Student: The target is a DUF493 domain-containing protein from Campylobacter, possibly just one domain of it: MANICDLNGKPDIKYPIFWEYKVIFDASEDANAKISQIVKDREHKVKFSKFSKDEKYASYDVSVLVFSEEERLEIFSALKHSAKYVL

The starting nanobody, numbered sequentially along its chain, is: QVQLQESGGGLVQAGGSLRLSCAASGTIFEILGTGWYRQAPGKEREFVATIDRRGYTRYADSVKGRFTISRDNAKNTVYLQMNSLKPEDTAVYYCAVVVRLKSGGTTSEAYWGQGTQVTVSS

Folding the sequences together gives this model.
């Protein structure tokens, strides 16, 4: 049985909205600098969340004001290219 | 708490121009950004243009080079200059403003105008 919700092909997001990305970088990286290069002058907040159990990785909550799905997905793609993981 | 007044819509022939205005008033500490959206009959509302707090702009691909968003901070007013209009631009145009209501607050709210009709005849 396909347990994929065919009726949920896209999230029903009402823009404009502050969207929250959760991103993971190597603990040795300057995550704030990399995130800043991606979000640039957009209204945003970056908050450290926690280290991984072995302290190899650091996670951050990145809240960004976005005005469209295209913008939201552009930021997601840029974060995914730069970060170790994006959740 | 915040009121938006849209104006400038109307009927125009293809190739013509219109300038929309979105004036914000009420209890506002800071405007974080303003966006224009449009909705044609039977279609989903779509993004048109935005200007953020620092004055940087973004446009939907369908309007790049024809529409220009600008801001007059003294009047808390955002404008959408629409040139080279096409019948496909026919829609109700809405502005949305994201504001911070008080100093030191972490909350923001989006407010919407009532919409203004733009009709482009061929």
């Amino acid at each position: 049985m396909a347990n994929i919700c065919d009726l949920n092909g896209k999230p029903d997001i009402k823009y404009p909205i502050f969207w929250e990305y959760k991103v993971i970088f190597d603990a040795s990286e300057d995550a704030n600098a990399k995130i800043s290069q991606i979000v640039k002058d957009r209204e945003h907040k970056v908050k450290f969340s926690k280290f991984s159990k072995d302290e190899k990785y650091a996670s951050y909550d990145v809240s960004v004001l976005v005005f469209s799905e295209e913008e939201r997905l552009e930021i997601f793609s840029a974060l995914k290219h730069s970060a170790k993981y994006v959740l | 708490q915040v009121q938006l007044q849209e104006s400038g819509g109307g009927l125009v022939q293809a190739g013509g121009s219109l300038r929309l205005s979105c004036a914000a008033s009420g209890t506002i500490f800071e405007i974080l950004g303003t966006g224009w959206y449009r909705q044609a009959p039977g279609k989903e509302r779509e993004f048109v243009a935005t200007i953020d707090r620092r004055g940087y702009t973004r446009y939907a691909d369908s309007v790049k080079g024809r529409f220009t968003i600008s801001r007059d901070n003294a009047k808390n007013t955002v404008y959408l200059q629409m040139n080279s209009l096409k019948p496909e631009d026919t829609a109700v145009y809405y502005c949305a403003v994201v504001v911070r209501l008080k100093s030191g607050g972490t909350t923001s709210e989006a407010y919407w105008g009532q919409g203004t009709q733009v009709t482009v005849s061929s």

Where does it sit?

Tutor: On target loop residues Tyr15, Pro16, Asp41, Arg42, Glu43, Phe67 and Ser68, strand residues such as Phe18, Lys45 and Leu65, and helical Glu70, Glu71 and Glu74. All structures and outcomes here are computed, so experiments might disagree. Each step is compared with the parent, the best design so far.

Student: The first step is p.Arg53Ser in CDR2, where the binder's arginine forms a salt bridge with target Glu43. What happens?

Tutor: Predicted affinity falls sharply, and no reliable pose emerges. Serine is short and neutral, so this parent may depend on the lost charge pair.

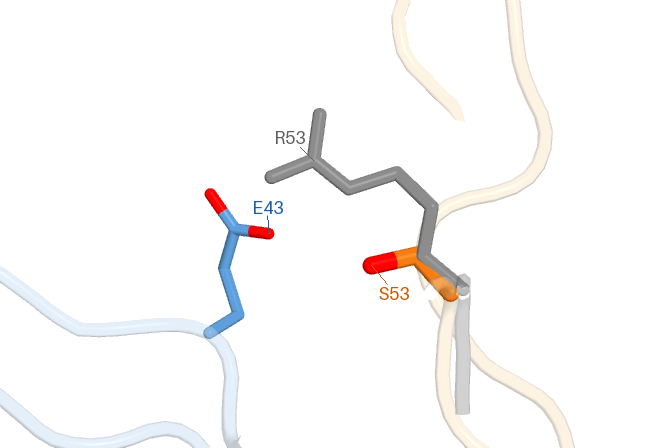
The binder's p.Arg53Ser overlaid on the parent's pose near Glu43, with the old side chain gray, the new one orange and target residues blue. Only one of the repeated predictions is pictured each time, with dashes for its possible hydrogen bonds; the text goes by what most predictions agree on, which may be fewer bonds.

Student: And p.Arg53Tyr, replacing that same partner of Glu43?

Tutor: Predicted binding is reduced, again with an uncertain pose. Bulk apparently cannot substitute for the charge here.

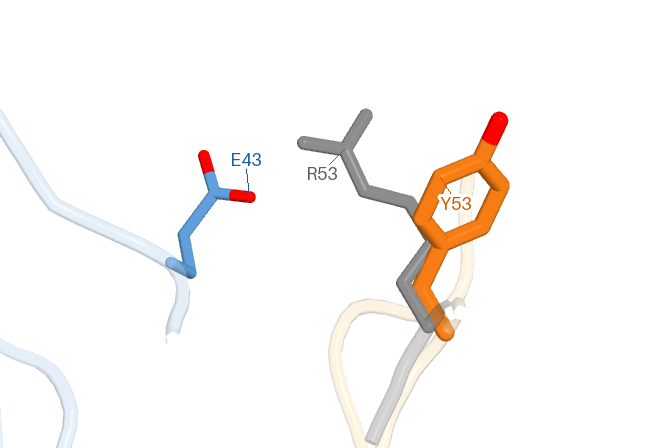
p.Arg53Tyr beside target Glu43.

Student: Next is p.Arg58Leu + p.Arg100Thr + p.Ser108Gly. In CDR2, Arg58 rests against target Glu71, near the like-charged Arg42. In CDR3, Arg100 pairs with target Glu43 and Ser108 grazes Phe18.

Tutor: The combination is computed to be unfavorable, with no dependable pose. Losing arginines beside acidic residues could be costly, but the substitutions are confounded.

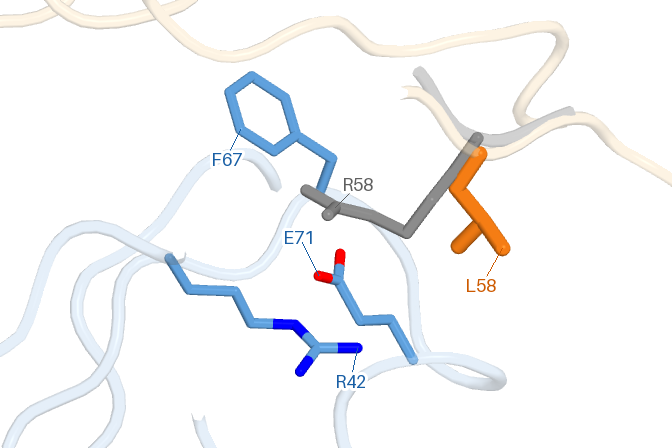
p.Arg58Leu overlaid on the parent's pose, with target Arg42, Phe67 and Glu71.

Student: What about p.Ser108Gly alone, at that light contact with Phe18?

Tutor: Predicted binding is essentially unchanged. Glycine still brushes Phe18, which suggests the previous loss involved one or both arginine substitutions.

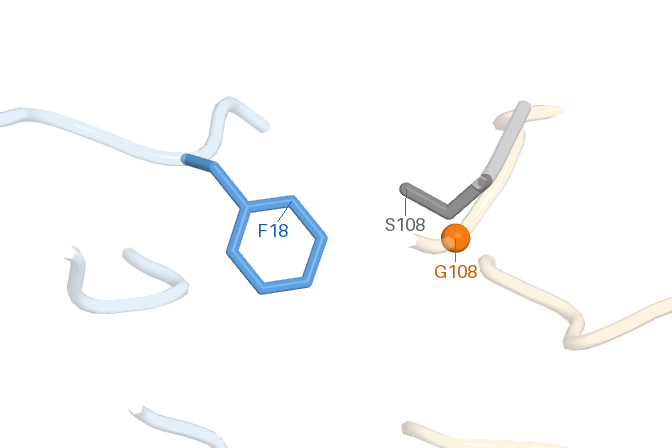
p.Ser108Gly beside target Phe18.

Student: In CDR1, Gly33 just reaches target Phe67. How does p.Gly33Leu fare?

Tutor: Predicted affinity drops steeply, and the binder cannot be placed with confidence. There may be no room for a side chain, or the backbone may need glycine's flexibility.

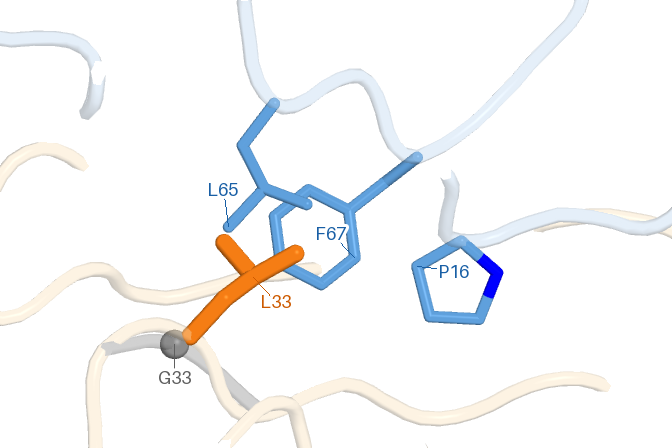
p.Gly33Leu overlaid on the parent's pose, with target Pro16, Leu65 and Phe67.

Student: And p.Ser108Val, where serine skims Phe18?

Tutor: Predicted affinity holds about level. Valine packs against the ring, but the added contact seems to matter little, so the parent stays.

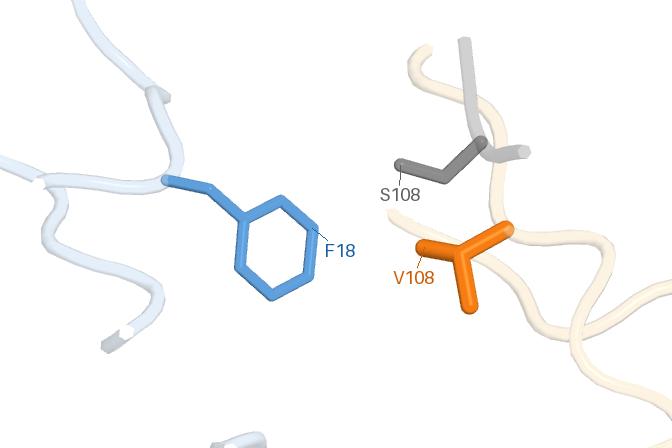
p.Ser108Val beside target Phe18.

Student: Now p.Arg53Ser + p.Arg54Asn + p.Ala110Thr. The CDR2 arginines form salt bridges with target Glu43 and Asp41 respectively, and CDR3's Ala110 lightly touches Pro16.

Tutor: Predicted binding is improved, and this becomes the parent. Ser53 hydrogen-bonds to Glu43, Asn54 lies against Asp41 and hydrogen-bonds to its backbone, and Thr110 packs on Pro16. The binder's Glu30 also comes near the like-charged Glu43. Ser53 alone was unfavorable, so its effect evidently depends on context, though no single substitution can take the credit.

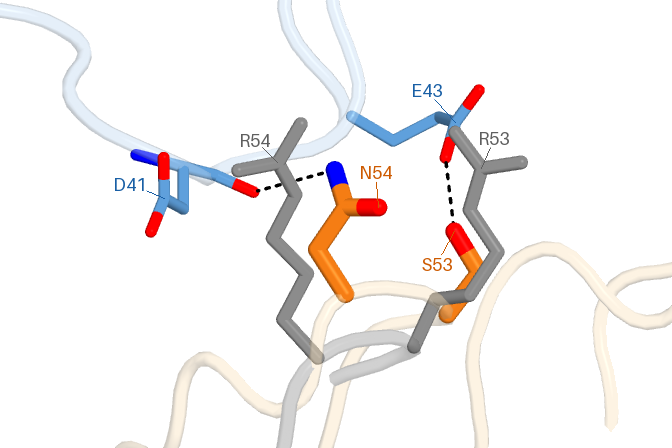
p.Arg54Asn and p.Arg53Ser with target Asp41 and Glu43.

Student: What of p.Tyr56Trp + p.Arg58Trp + p.Arg100Tyr? CDR2's Tyr56 lies against target Asp41 and Arg42, hydrogen-bonding to the latter. Arg58 now pairs with Glu71, and Arg100 sits near Lys45.

Tutor: Predicted affinity falls, and the binder docks differently. Trp56 meets target Lys45, Trp58 covers Phe18, Glu43 and Leu65, and Tyr100 grazes Glu20. The rings may fit the original site poorly, or its polar contacts may be missed.

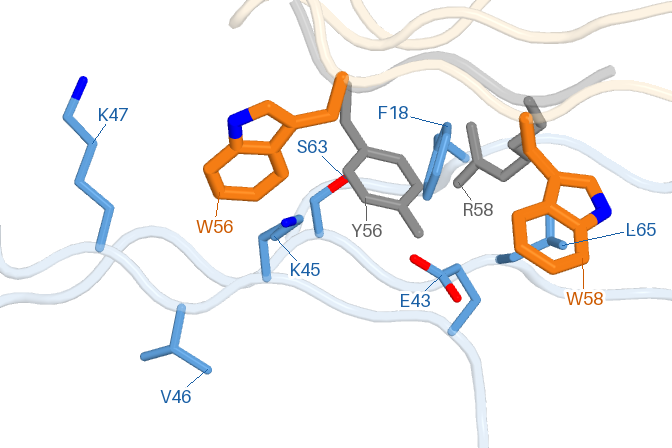
p.Arg58Trp and p.Tyr56Trp, with the parent overlaid on the variant's pose, near target Phe18, Glu43, Lys45 and Leu65.

Student: Then p.Gly33Glu + p.Tyr56Trp + p.Ala96Ser? Gly33 brushes target Phe67, Tyr56 contacts Asp41 and Arg42, and CDR3's Ala96 rests on Pro16.

Tutor: This is computed to be strongly unfavorable, and the pose is unresolved. Glu33 is a suspect, since leucine there was also costly, but either other change could contribute.

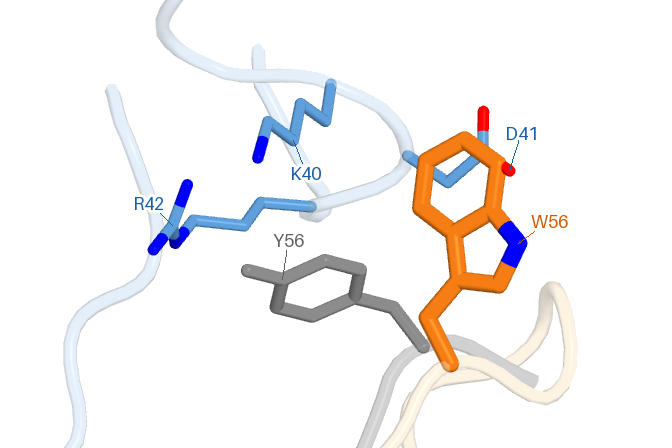
p.Tyr56Trp overlaid on the parent's pose, with target Lys40, Asp41 and Arg42.

Student: Asp52 in CDR2 hydrogen-bonds to the backbone of target Glu43. What does p.Asp52Gln do?

Tutor: Predicted affinity rises, and Gln52 is carried forward. It keeps that bond, adds one to the Leu65 backbone, and packs against Arg42, Leu65 and Phe67. Framework Tyr37 also gains packing on Phe67. The longer, neutral amide probably bridges these target segments while removing negative charge from an acidic neighborhood.

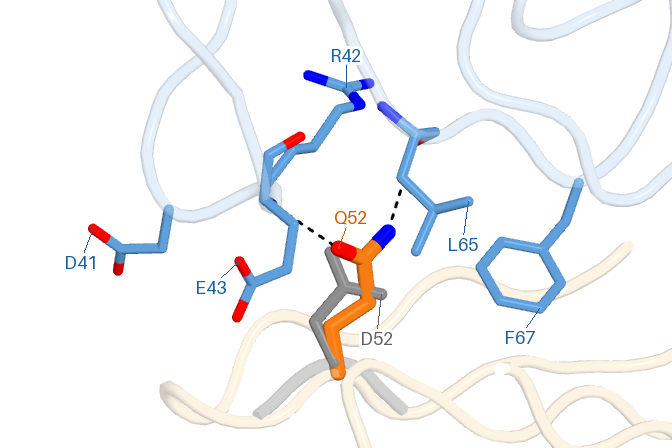
p.Asp52Gln with target Asp41, Arg42, Glu43, Leu65 and Phe67.

Student: Asn54 now only grazes target Asp41. What about p.Asn54Arg?

Tutor: The substitution is computed to be favorable and joins the parent. The restored arginine packs against Asp41. No salt bridge appears, so reach and general charge attraction are the likelier reasons.

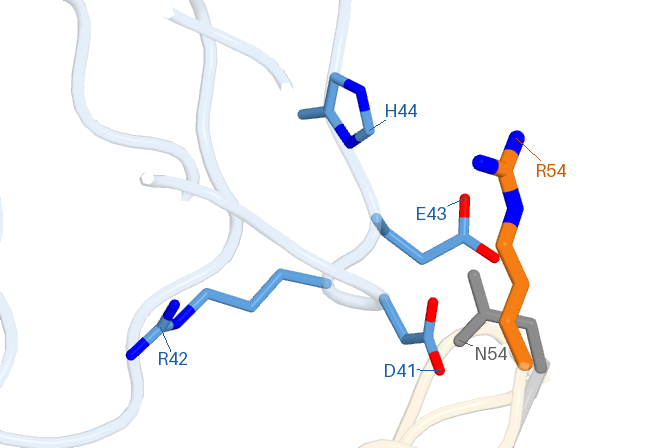
p.Asn54Arg with target Asp41, Arg42, Glu43 and His44.

Student: And p.Ser53Gly, where serine hydrogen-bonds to Glu43?

Tutor: Predicted binding is about the same, so serine stays. Glycine only skims target Asp41, Arg42 and Glu43. Arg54 gains a backbone hydrogen bond with Asp41 and Tyr56 reaches Lys40, while Ser108 loses its packing on Phe18. These shifts may cancel out.

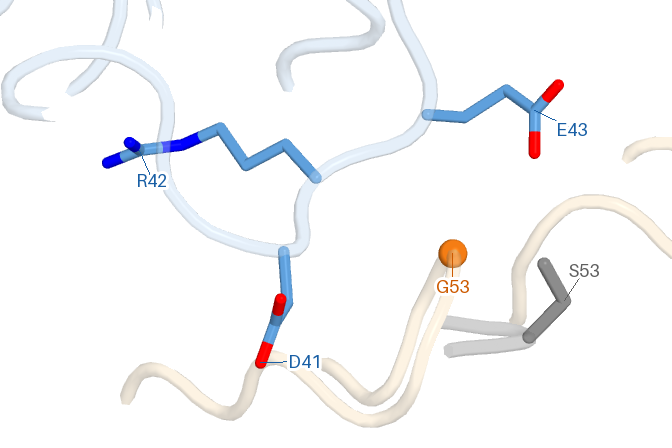
p.Ser53Gly with target Asp41, Arg42 and Glu43.

Student: In the parent, Ser108 packs on target Phe18. How does p.Ser108Phe compare?

Tutor: Predicted affinity hardly moves. Phenylalanine packs there too, but as with glycine and valine, side-chain size seems unimportant.

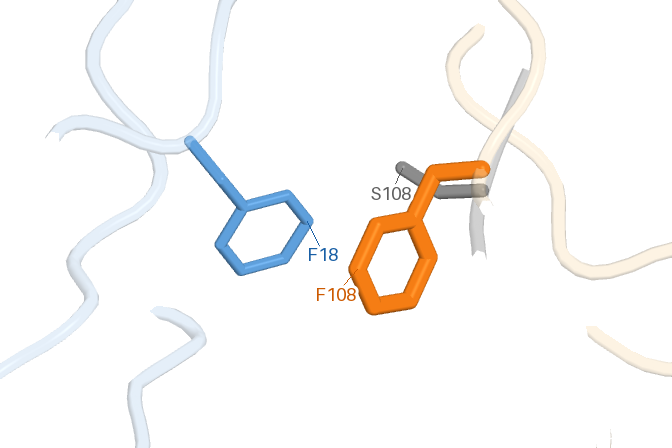
p.Ser108Phe beside target Phe18.

Student: What about p.Leu32Pro in CDR1, where leucine lies against target Phe18 and Glu43?

Tutor: It is computed to be roughly neutral and is not kept. Proline retains both contacts. Arg100 regains its salt bridge with Glu43, perhaps offsetting the packing that the binder's Val98 loses on Leu65.

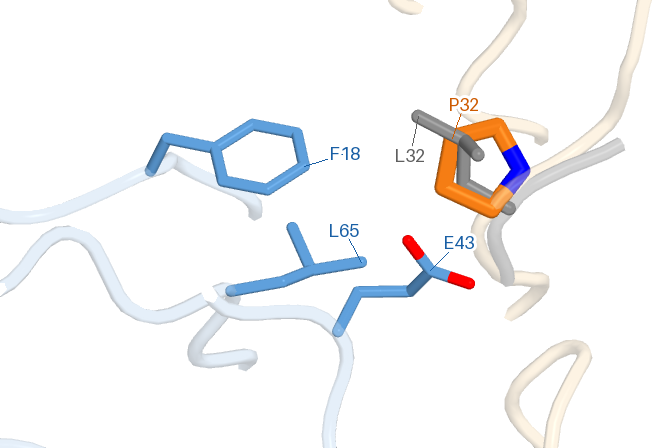
p.Leu32Pro with target Phe18, Glu43 and Leu65.

Student: And p.Thr110Met, where threonine rests on target Pro16?

Tutor: Predicted binding is effectively unchanged, so threonine remains. Methionine also packs on Pro16, and its extra length appears to add nothing.

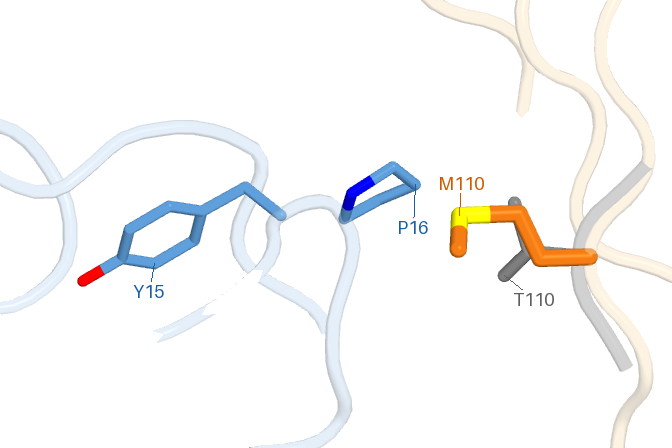
p.Thr110Met with target Tyr15 and Pro16.

Student: What happens with p.Ser53Arg + p.Arg58Tyr + p.Thr110Ala? Ser53 hydrogen-bonds to target Glu43, Arg58 rests on Glu71 and pairs with Glu74, and Thr110 contacts Pro16.

Tutor: Predicted binding is greatly reduced, and the pose shifts. Arg53 pairs with target Glu20 and Asp61, near Lys22. Tyr58 lands on Phe18, Glu43 and Leu65, and Ala110 on Ile13. Every variant lacking Arg58 fares worse, hinting that it helps orient the binder, but it is never changed alone.

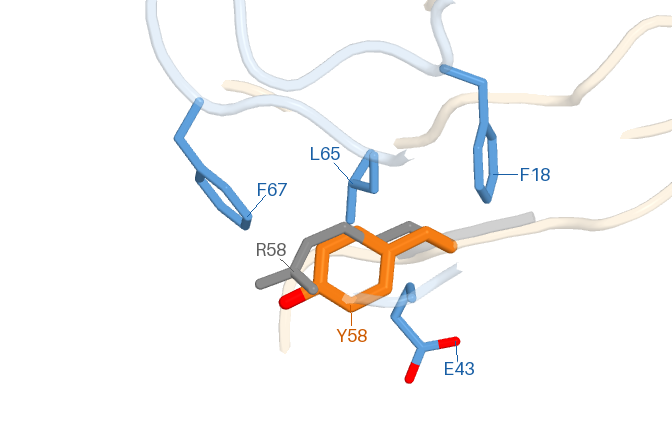
p.Arg58Tyr, with the parent overlaid on the variant's pose, near target Phe18, Glu43, Leu65 and Phe67.

Student: Which design is best overall?

Tutor: The parent from the p.Asn54Arg step, which differs from the start by p.Asp52Gln + p.Arg53Ser + p.Ala110Thr. Its predicted binding is much improved, and its interface is confidently modelled: QVQLQESGGGLVQAGGSLRLSCAASGTIFEILGTGWYRQAPGKEREFVATIQSRGYTRYADSVKGRFTISRDNAKNTVYLQMNSLKPEDTAVYYCAVVVRLKSGGTTSETYWGQGTQVTVSS

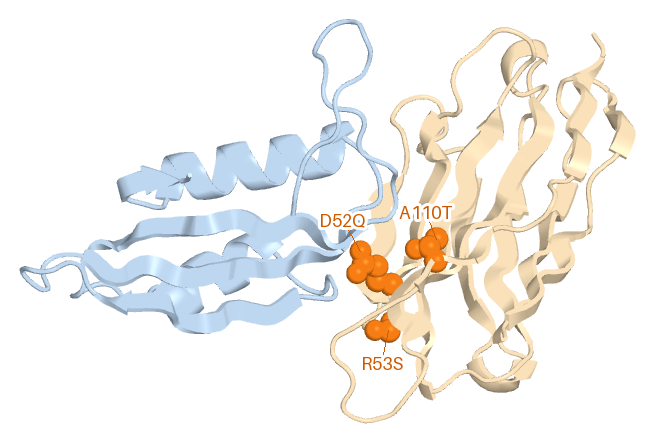
The final complex, with the target pale blue, the binder pale orange and side chains that differ from the start as orange spheres.

Student: So what does this target want?

Tutor: The predictions favor nonpolar cover for target Pro16, Leu65 and Phe67, supplied by framework Tyr37, Phe47 and Trp112 together with Thr50, Ala96, Val98 and Thr110. Those contacts are modelled but mostly untested by substitution.

In CDR2, they favor glutamine at 52 to reach the target's backbone and arginine at 54 beside Asp41. In that setting, serine or glycine suits 53. Tyr56 against Arg42 and Arg58 by the acidic helix look worth keeping, though that evidence comes from combined changes.

Positions 32, 108 and 110 tolerate the single substitutions tried, without predicted gain. The predictions argue against bulk at 33, against swapping several polar contacts for aromatic rings at once, and against assuming that a substitution behaves alike in every background.